Q: The target is an ABM domain-containing protein from Hymenobacter metallicola.

Target sequence: MDSSHVQVARVVVNATKLDQYRAALKEQVETSMRIEPGVLLLYAVADKKNLTHITLMERYASEAARQAHMKAPHFLKYRATVKEMVQSVVLVETTPIVLEAKPQRSGKF

Starting antibody Fv: VH: EVQLVESGGGLVQPGGSLRLSCAASGFTFSDDSMHWVRQAPGKGLEWVAATDLISGKITYADSVKGRFTISADTSKNTAYLQMNSLRAEDTAVYYCARSGWGGLDTPDYWGQGTLVTVSS VL: DIQMTQSPSSLSASVGDRVTITCRASQSVSNNLAWYQQKPGKAPKLLIYSASILQSGVPSRFSGSRSGTDFTLTISSLQPEDFATYYCQQILKGYTFGQGTKVEIK

Predicted structure:
């Protein structure tokens, strides 16, 4: 049984702003994973053949958790910061088919 | 399907007041920004006001600041434009539109418009 | 204040013609530029956002491009339903429209 909300975002970044975008994205993601218990997963990956094409997989504990994330000061800062760095943002509603991940081994050496 | 339906237009005297409504459906209203855009007869589009329902930020065109107030009621999925101290140059068709993060805040869906006529 | 200067104010064209419309921003707006089509008595319809991205459902004969602060809407082969007024809008700082370009049948 899965009550979580899963969203995909597709972002195309202006090539001249790629380093700035990745820094802003990393800060937002790391902050969210640290301080928002309702944000369960934020994976961001770039297409190896075109680093400006970025896909985000986002998993939230609930719709309420998603809305809290959307209103968070660090997300609003990210959104305002990157508006002039990106060419497009497309949000894709999803219906989960399967949501599996292995636990990470704690105590990385 | 996204729908926006404006209402509340009509004939009003200079100095009068009118309240426009924009009833929204087919999207998560509280995630988006709502806009009012007007078009005087035979003229181009003029942006009037916006309310960002995520951040609570409200902005106005200089031509309407202090006279118009944009607001929203998320429980009714409805945006409003309170228009006070109306002038002849406020005569226009008033459109509402929505925008969101997907699409980089671009007004992508529009209502059919409601006519406001300010004349003595 | 970002001003959007759109040209021409009107043009006449025939079905099948290639039509270009330009919009110049008074300062950089990055790619935050949209193009709209409006037919008489109807609401504007979004054609292109982010300077060059086609809105879903818009025919591929429409395209947009940017060179610095200059933006171009192109209709590669004009169709009867394309006779309308076209507007640009900048969306970086505020939401300023261009003055519009009326495309009329020759």
């Amino acid at each position: 049984m899965d009550s979580s909300h899963v969203q995909v975002a597709r972002v195309v970044v202006n090539a001249t702003k790629l380093d700035q975008y990745r820094a802003a994205l990393k800060e937002q993601v790391e902050t969210s994973m640290r301080i928002e218990p309702g944000v369960l997963l934020l994976y961001a990956v770039a297409d190896k053949k075109n680093l400006t094409h970025i896909t985000l997989m986002e998993r939230y504990a609930s719709e309420a958790a998603r809305q809290a994330h959307m209103k968070a000061p660090h997300f609003l800062k990210y959104r305002a910061t990157v508006k002039e760095m990106v060419q497009s943002v497309v949000l894709v509603e999803t219906t989960p088919i399967v949501l599996e991940a292995k636990p990470q081994r704690s105590g990385k050496f | 399907e996204v729908q926006l339906v404006e209402s509340g237009g009509g004939l009003v005297q200079p100095g009068g007041s009118l309240r426009l409504s924009c009833a929204a459906s087919g999207f998560t209203f509280s995630d988006d920004s709502m806009h009012w855009v007007r078009q005087a007869p035979g003229k181009g589009l003029e942006w009037v006001a916006a309310t960002d329902l995520i951040s609570g930020k409200i902005t106005y065109a200089d031509s309407v600041k202090g006279r118009f107030t944009i607001s929203a009621d998320t429980s009714k999925n409805t945006a409003y434009l309170q228009m006070n101290s109306l002038r002849a140059e406020d005569t226009a068709v008033y459109y509402c539109a929505r925008s969101g993060w997907g699409g980089l805040d671009t007004p992508d869906y529009w209502g059919q418009g409601t006519l406001v006529t300010v004349s003595s | 204040d970002i001003q959007m200067t759109q040209s021409p104010s009107s043009l006449s064209a025939s079905v099948g013609d290639r039509v270009t419309i330009t919009c110049r921003a008074s300062q950089s707006v990055s790619n935050n530029l949209a193009w709209y089509q409006q037919k008489p008595g109807k609401a504007p319809k979004l054609l292109i956002y982010s300077a060059s991205i086609l809105q879903s459902g818009v025919p591929s004969r429409f395209s947009g491009s940017r060179s610095g602060t200059d933006f171009t809407l192109t209709i590669s082969s004009l169709q009867p339903e394309d006779f309308a007024t076209y507007y640009c809008q900048q969306i970086l700082k505020g939401y300023t429209f261009g003055q519009g370009t009326k495309v009329e049948i020759k």

A: Every structure and outcome here comes from computed predictions, not from measurements.

Q: With each chain numbered sequentially, H: marking the heavy chain, L: the light and no prefix the target, what do H:p.Asp105Gly and L:p.Ser50Ala do?

A: They are predicted to weaken binding greatly. In the starting design, H:Asp105 in CDR-H3 forms salt bridges with Arg79 and Lys83, and L:Ser50 in CDR-L2 hydrogen-bonds to the Gln87 backbone. Without the carboxylate and hydroxyl, the antibody cannot be placed reliably on the target. Either mutation could be responsible, and neither is kept.

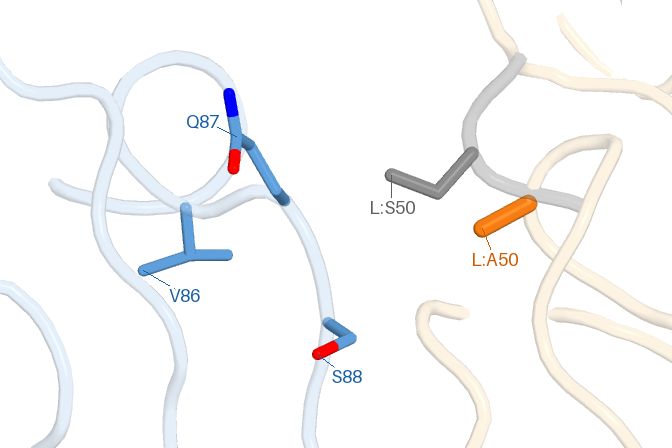
L:p.Ser50Ala near Val86, Gln87 and Ser88, with the old side chain gray, the new one orange and target residues blue. Throughout, dashed lines are the polar contacts of just the one model drawn; a bond that most other predictions lack is treated as absent in the text.

Q: What about H:p.Ser30Asp, in CDR-H1?

A: It is expected to reduce affinity and is dropped. Serine and aspartate alike only graze Gln67, but neighbouring H:Asp31 now lies close to the target's Glu63. Crowding negative charges here may be the cost.

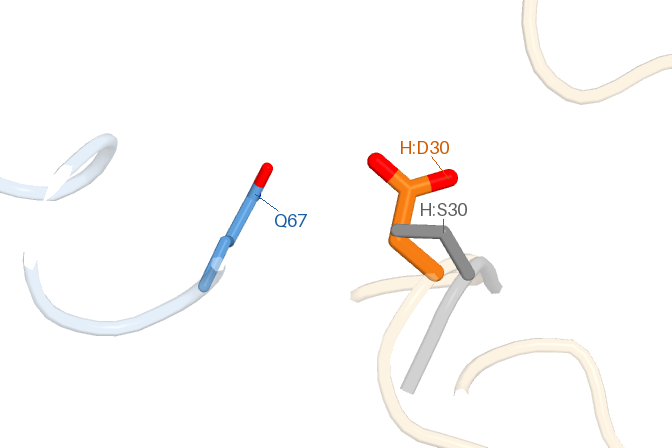
H:p.Ser30Asp beside the target's Gln67.

Q: And H:p.Ser30Trp at the same position?

A: The modelled interface deteriorates, so serine stays. Despite its size, the indole ring merely brushes Arg66 and Gln67, while on the other chain L:Ser30 loses its hydrogen bond to the Glu84 backbone. The added bulk seems to find no useful surface.

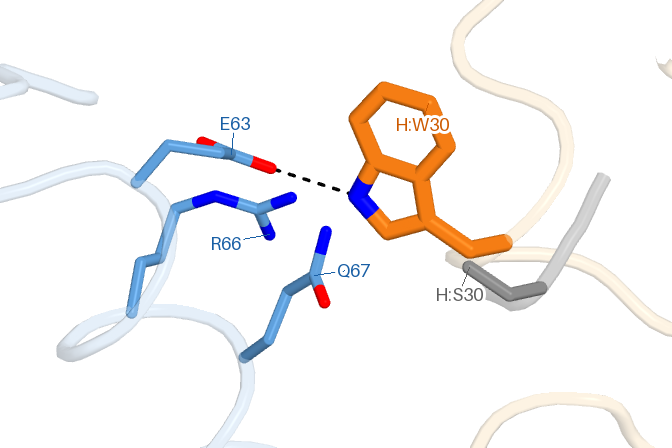
H:p.Ser30Trp with the target's Glu63, Arg66 and Gln67.

Q: How does a variant with L:p.Ser30Gly and L:p.Asn32Phe, both in CDR-L1, fare?

A: Predicted binding is about unchanged, and the pair is not adopted. Glycine gives up serine's hydrogen bond and packing with Glu84, whereas phenylalanine rests against Lys83 and Glu84, which asparagine hardly reaches. H:Trp101 gains contact with Lys83, but H:Ser55 leaves Leu76 and the L:Ile91 backbone loses its bond to Lys83. Gains and losses plausibly cancel.

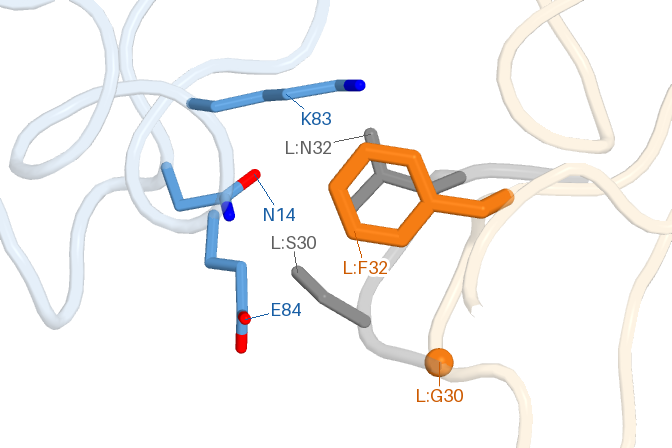
L:p.Asn32Phe and L:p.Ser30Gly near the target's Asn14, Lys83 and Glu84.

Q: Between those positions, what does L:p.Asn31Gln do?

A: It is predicted to strengthen binding, making this the best design so far. Glutamine carries the same amide on a longer arm, which might help it reach polar partners. In this model, though, both residues only skim Asn14 and Gln87, so the contacts do not explain the gain.

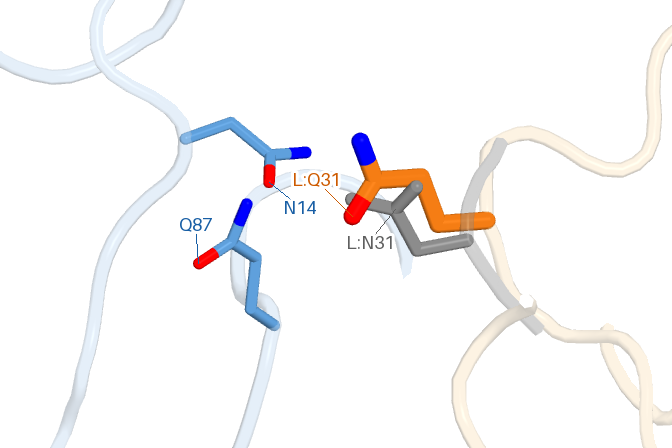
L:p.Asn31Gln beside the target's Asn14 and Gln87.

Q: On that design, what follows from H:p.Pro107Met in CDR-H3?

A: The mutation is expected to reduce affinity sharply and is discarded. Neither residue has a lasting contact with the target. Proline restricts the backbone, so it may hold the loop in a useful shape, but that is an inference.

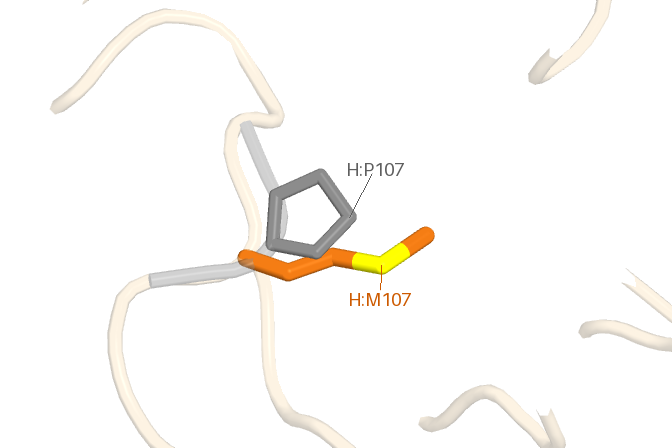
H:p.Pro107Met, with no target residue close enough to be drawn.

Q: What happens with H:p.Gly100Asn in CDR-H3 plus L:p.Ile91Val in CDR-L3?

A: The modelled interface improves, and both mutations are carried forward. H:Asn100, like the glycine, makes no stable target contact, and the smaller L:Val91 retains the backbone hydrogen bond to Lys83. H:Gly103 actually loses its backbone bond to Val89, and H:Leu104 its packing against Ser88 and Val89. These contacts leave the improvement unexplained, and neither mutation can be credited alone.

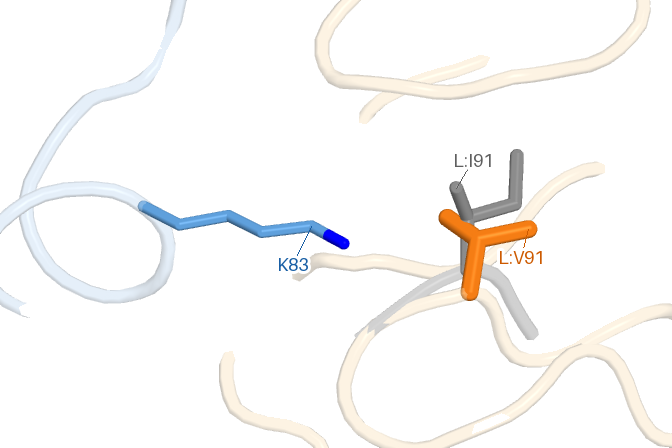
L:p.Ile91Val next to the target's Lys83.

Q: What about H:p.Asp31Tyr in CDR-H1, together with the reversion L:p.Gln31Asn?

A: This variant is predicted to diminish binding severely and is set aside. Tyrosine hydrogen-bonds to Arg66 and Glu93 and lies against them and Met70, but sacrifices aspartate's salt bridge with Arg66. In the best design so far, L:Gln31 now bonds to Asn14 and the backbones of Glu84 and Val86; the shorter asparagine keeps only Asn14. Extra packing apparently cannot replace the lost charge pairing or reach, though their effects cannot be separated.

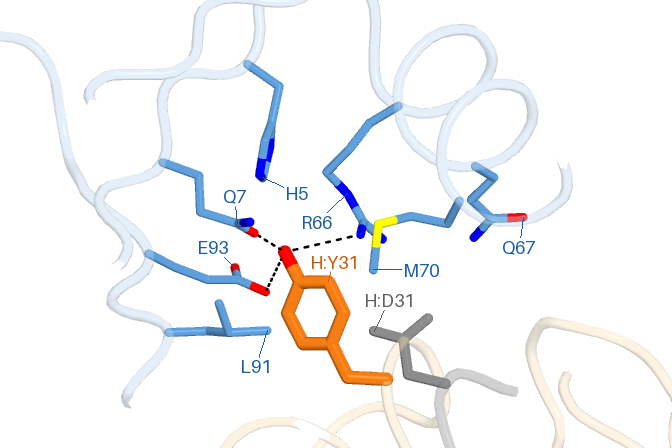
H:p.Asp31Tyr among target residues including Arg66, Met70 and Glu93.

Q: Does L:p.Ile53Pro, in CDR-L2, change anything?

A: Expected affinity stays much the same, and isoleucine remains. Both side chains sit against Gln87, on a target strand, suggesting that either nonpolar shape can supply this contact.

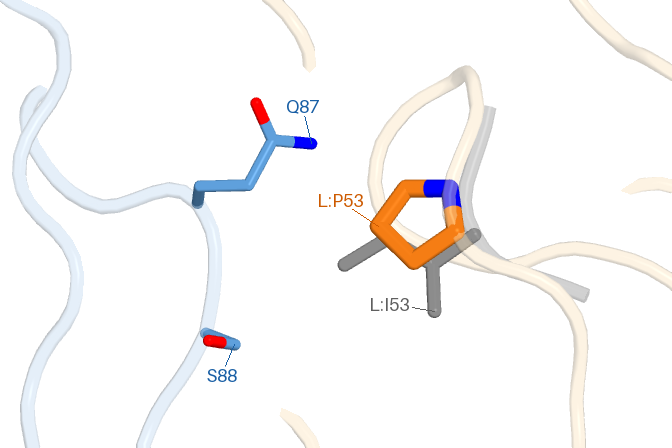
L:p.Ile53Pro beside the target's Gln87 and Ser88.

Q: And H:p.Ser55Phe, in CDR-H2?

A: The modelled interface deteriorates badly, so serine is retained. It nestles against Leu76, whereas phenylalanine finds no settled contact. H:Ile54 also loses Met70, H:Trp101 loses Lys83, and L:Gln31 loses its bond to Asn14. Despite some new packing elsewhere, such widespread changes suggest that the ring does not fit and shifts the antibody.

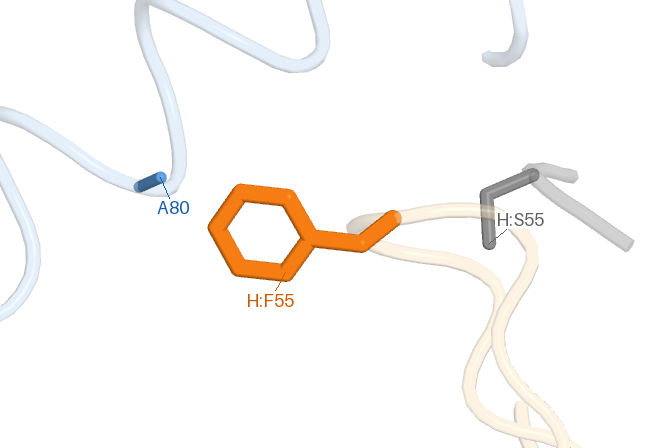
H:p.Ser55Phe near the target's Ala80, with the old binder laid onto the new pose.

Q: Back in CDR-H3, what does H:p.Asp105Leu do?

A: It is predicted to weaken binding and is not kept. Leucine still leans on Lys83 but cannot form aspartate's salt bridges with Arg79 and Lys83. L:Gln31 and L:Asn32 also lose hydrogen bonds to the target backbone. This basic helical patch appears to need a complementary charge as well as packing.

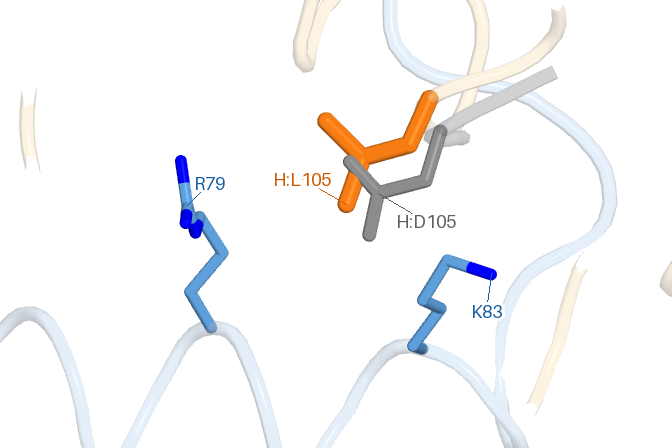
H:p.Asp105Leu with the target's Arg79 and Lys83.

Q: How does H:p.Asp31Glu compare with the best design so far?

A: It is expected to enhance affinity and is carried forward. Glutamate preserves the salt bridge with Arg66, and its extra length may allow better geometry. The contacts alone do not account for the gain, since it also approaches the like-charged Glu63, and H:Asp105 loses its bridge to Arg79.

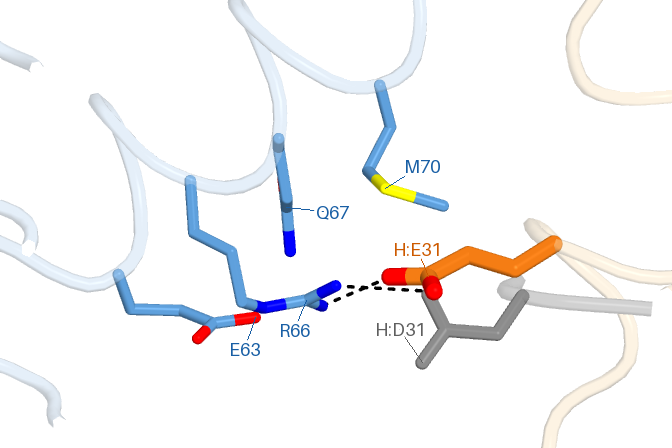
H:p.Asp31Glu among the target's Glu63, Arg66, Gln67 and Met70.

Q: From there, what comes of H:p.Glu31Gln with L:p.Ser52Thr?

A: Together they are predicted to diminish binding, and both are dropped. Neutral glutamine loses the Arg66 salt bridge and only brushes Gln67 and Met70. In CDR-L2, threonine loses serine's hydrogen bond to Gln87. H:Asp105 regains Arg79, but L:Gln31 lets go of the Glu84 backbone. The missing charge is a plausible cause, though either mutation may contribute.

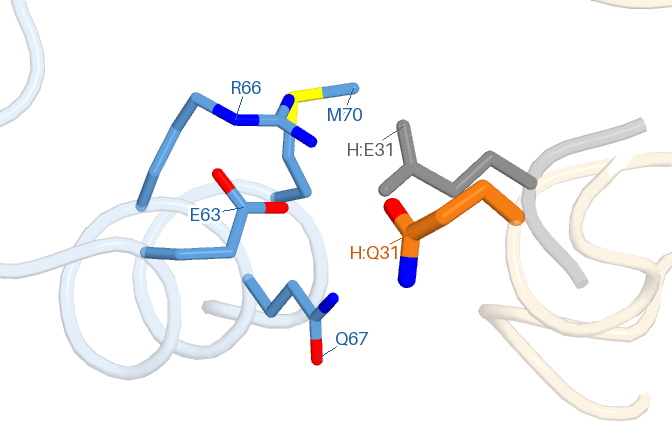
H:p.Glu31Gln with the target's Glu63, Arg66, Gln67 and Met70.

Q: What about L:p.Ser52Asn alone?

A: The modelled interface holds roughly level, and serine stays. Asparagine also hydrogen-bonds to Gln87, so an amide seems to serve about as well as the small hydroxyl side chain.

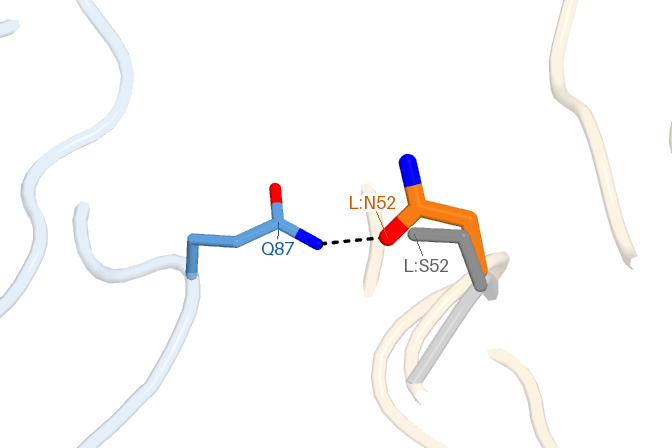
L:p.Ser52Asn beside the target's Gln87.

Q: What is the effect of combining H:p.Glu31Asp and L:p.Ser30Leu?

A: The pair is expected to reduce affinity greatly and is rejected. Aspartate still pairs with Arg66, although it undoes an earlier gain. Leucine stays against Glu84 but has no hydroxyl to bond to its backbone. Nearby, L:Gln31 and L:Asn32 lose bonds to the Glu84 and Lys83 backbones, respectively, and L:Leu92 comes off Lys83. This loosened network may add to the reversion's cost, despite a new salt bridge from H:Asp52 to Arg79.

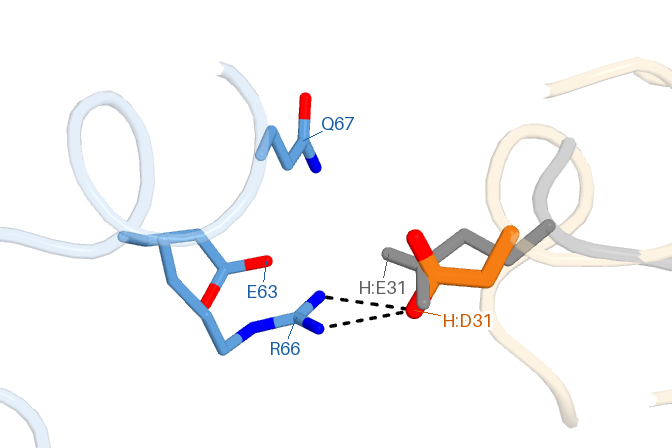
H:p.Glu31Asp near the target's Glu63, Arg66 and Gln67.

Q: How does L:p.Ser50His fare?

A: It is predicted to weaken binding drastically, so serine is kept. L:Ser50 hydrogen-bonds with both the backbone and side chain of Gln87. Histidine rests on Gln87 and bonds to the backbone there and at Val86, while L:Gln31 loses its bonds to Asn14, Glu84 and Val86. The larger ring probably makes its contacts at that residue's expense.

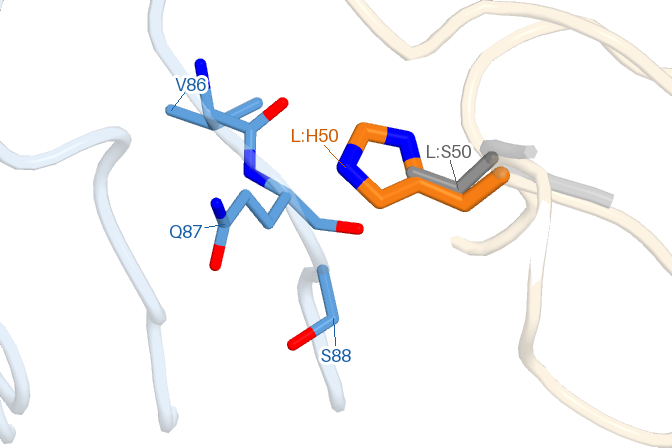
L:p.Ser50His with the target's Val86, Gln87 and Ser88.

Q: And H:p.Asp105Arg?

A: The modelled interface deteriorates severely, and the variant is discarded. Aspartate lies against Lys83 and pairs with its charge; with arginine, no trustworthy bound arrangement emerges. A long, positive side chain facing lysine is likely to be repelled.

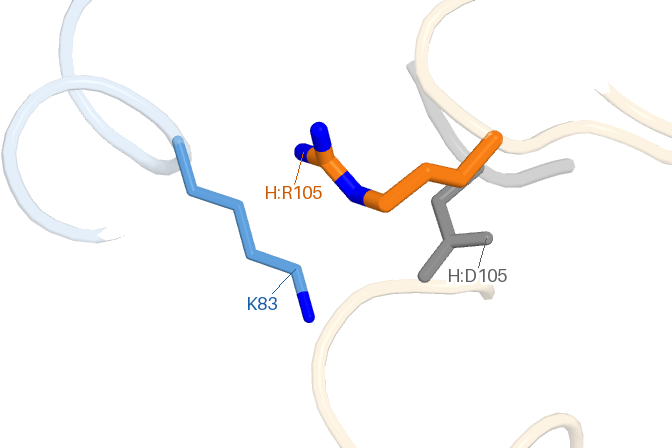
H:p.Asp105Arg near the target's Lys83.

Q: Which design is best overall?

A: It is the one carrying H:p.Asp31Glu, H:p.Gly100Asn, L:p.Asn31Gln and L:p.Ile91Val. Together these are predicted to boost binding greatly over the start, with a confidently modelled interface.

Its sequence is: VH: EVQLVESGGGLVQPGGSLRLSCAASGFTFSEDSMHWVRQAPGKGLEWVAATDLISGKITYADSVKGRFTISADTSKNTAYLQMNSLRAEDTAVYYCARSNWGGLDTPDYWGQGTLVTVSS VL: DIQMTQSPSSLSASVGDRVTITCRASQSVSQNLAWYQQKPGKAPKLLIYSASILQSGVPSRFSGSRSGTDFTLTISSLQPEDFATYYCQQVLKGYTFGQGTKVEIK

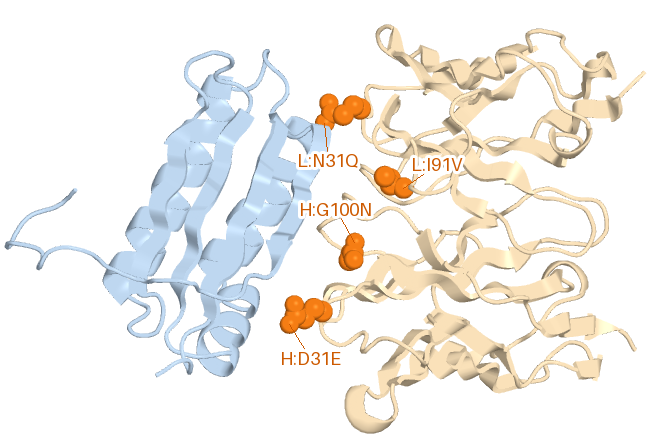
The whole final complex, with the target pale blue, the binder pale orange and side chains that differ from the start as orange spheres.

Q: What does this target want from a binder?

A: The predictions favor acidic side chains facing its basic helical residues: H:Glu31 at Arg66 and H:Asp105 at Lys83. Nonpolar packing comes from H:Ile54 on Met70 and Lys71, H:Trp101 on Arg79, Val82, Lys83 and Val89, and H:Leu104 on Val86 and Gln87, though no variant tests those positions.

From Lys83 to Gln87, they favor hydrogen-bonding partners, especially for the target backbone: small serines at L:Ser30 and L:Ser50, and amides at L:Gln31 and L:Asn32. L:Ser52 tolerates asparagine and L:Ile53 tolerates proline, while H:Asn100 and L:Val91 are supported only as a pair.

They argue against removing or reversing the charge of H:Asp105, putting bulky rings at H:Ser55 or L:Ser50, placing aspartate or tryptophan at H:Ser30, and exchanging H:Pro107 for methionine, even though that proline has no lasting contact with the target.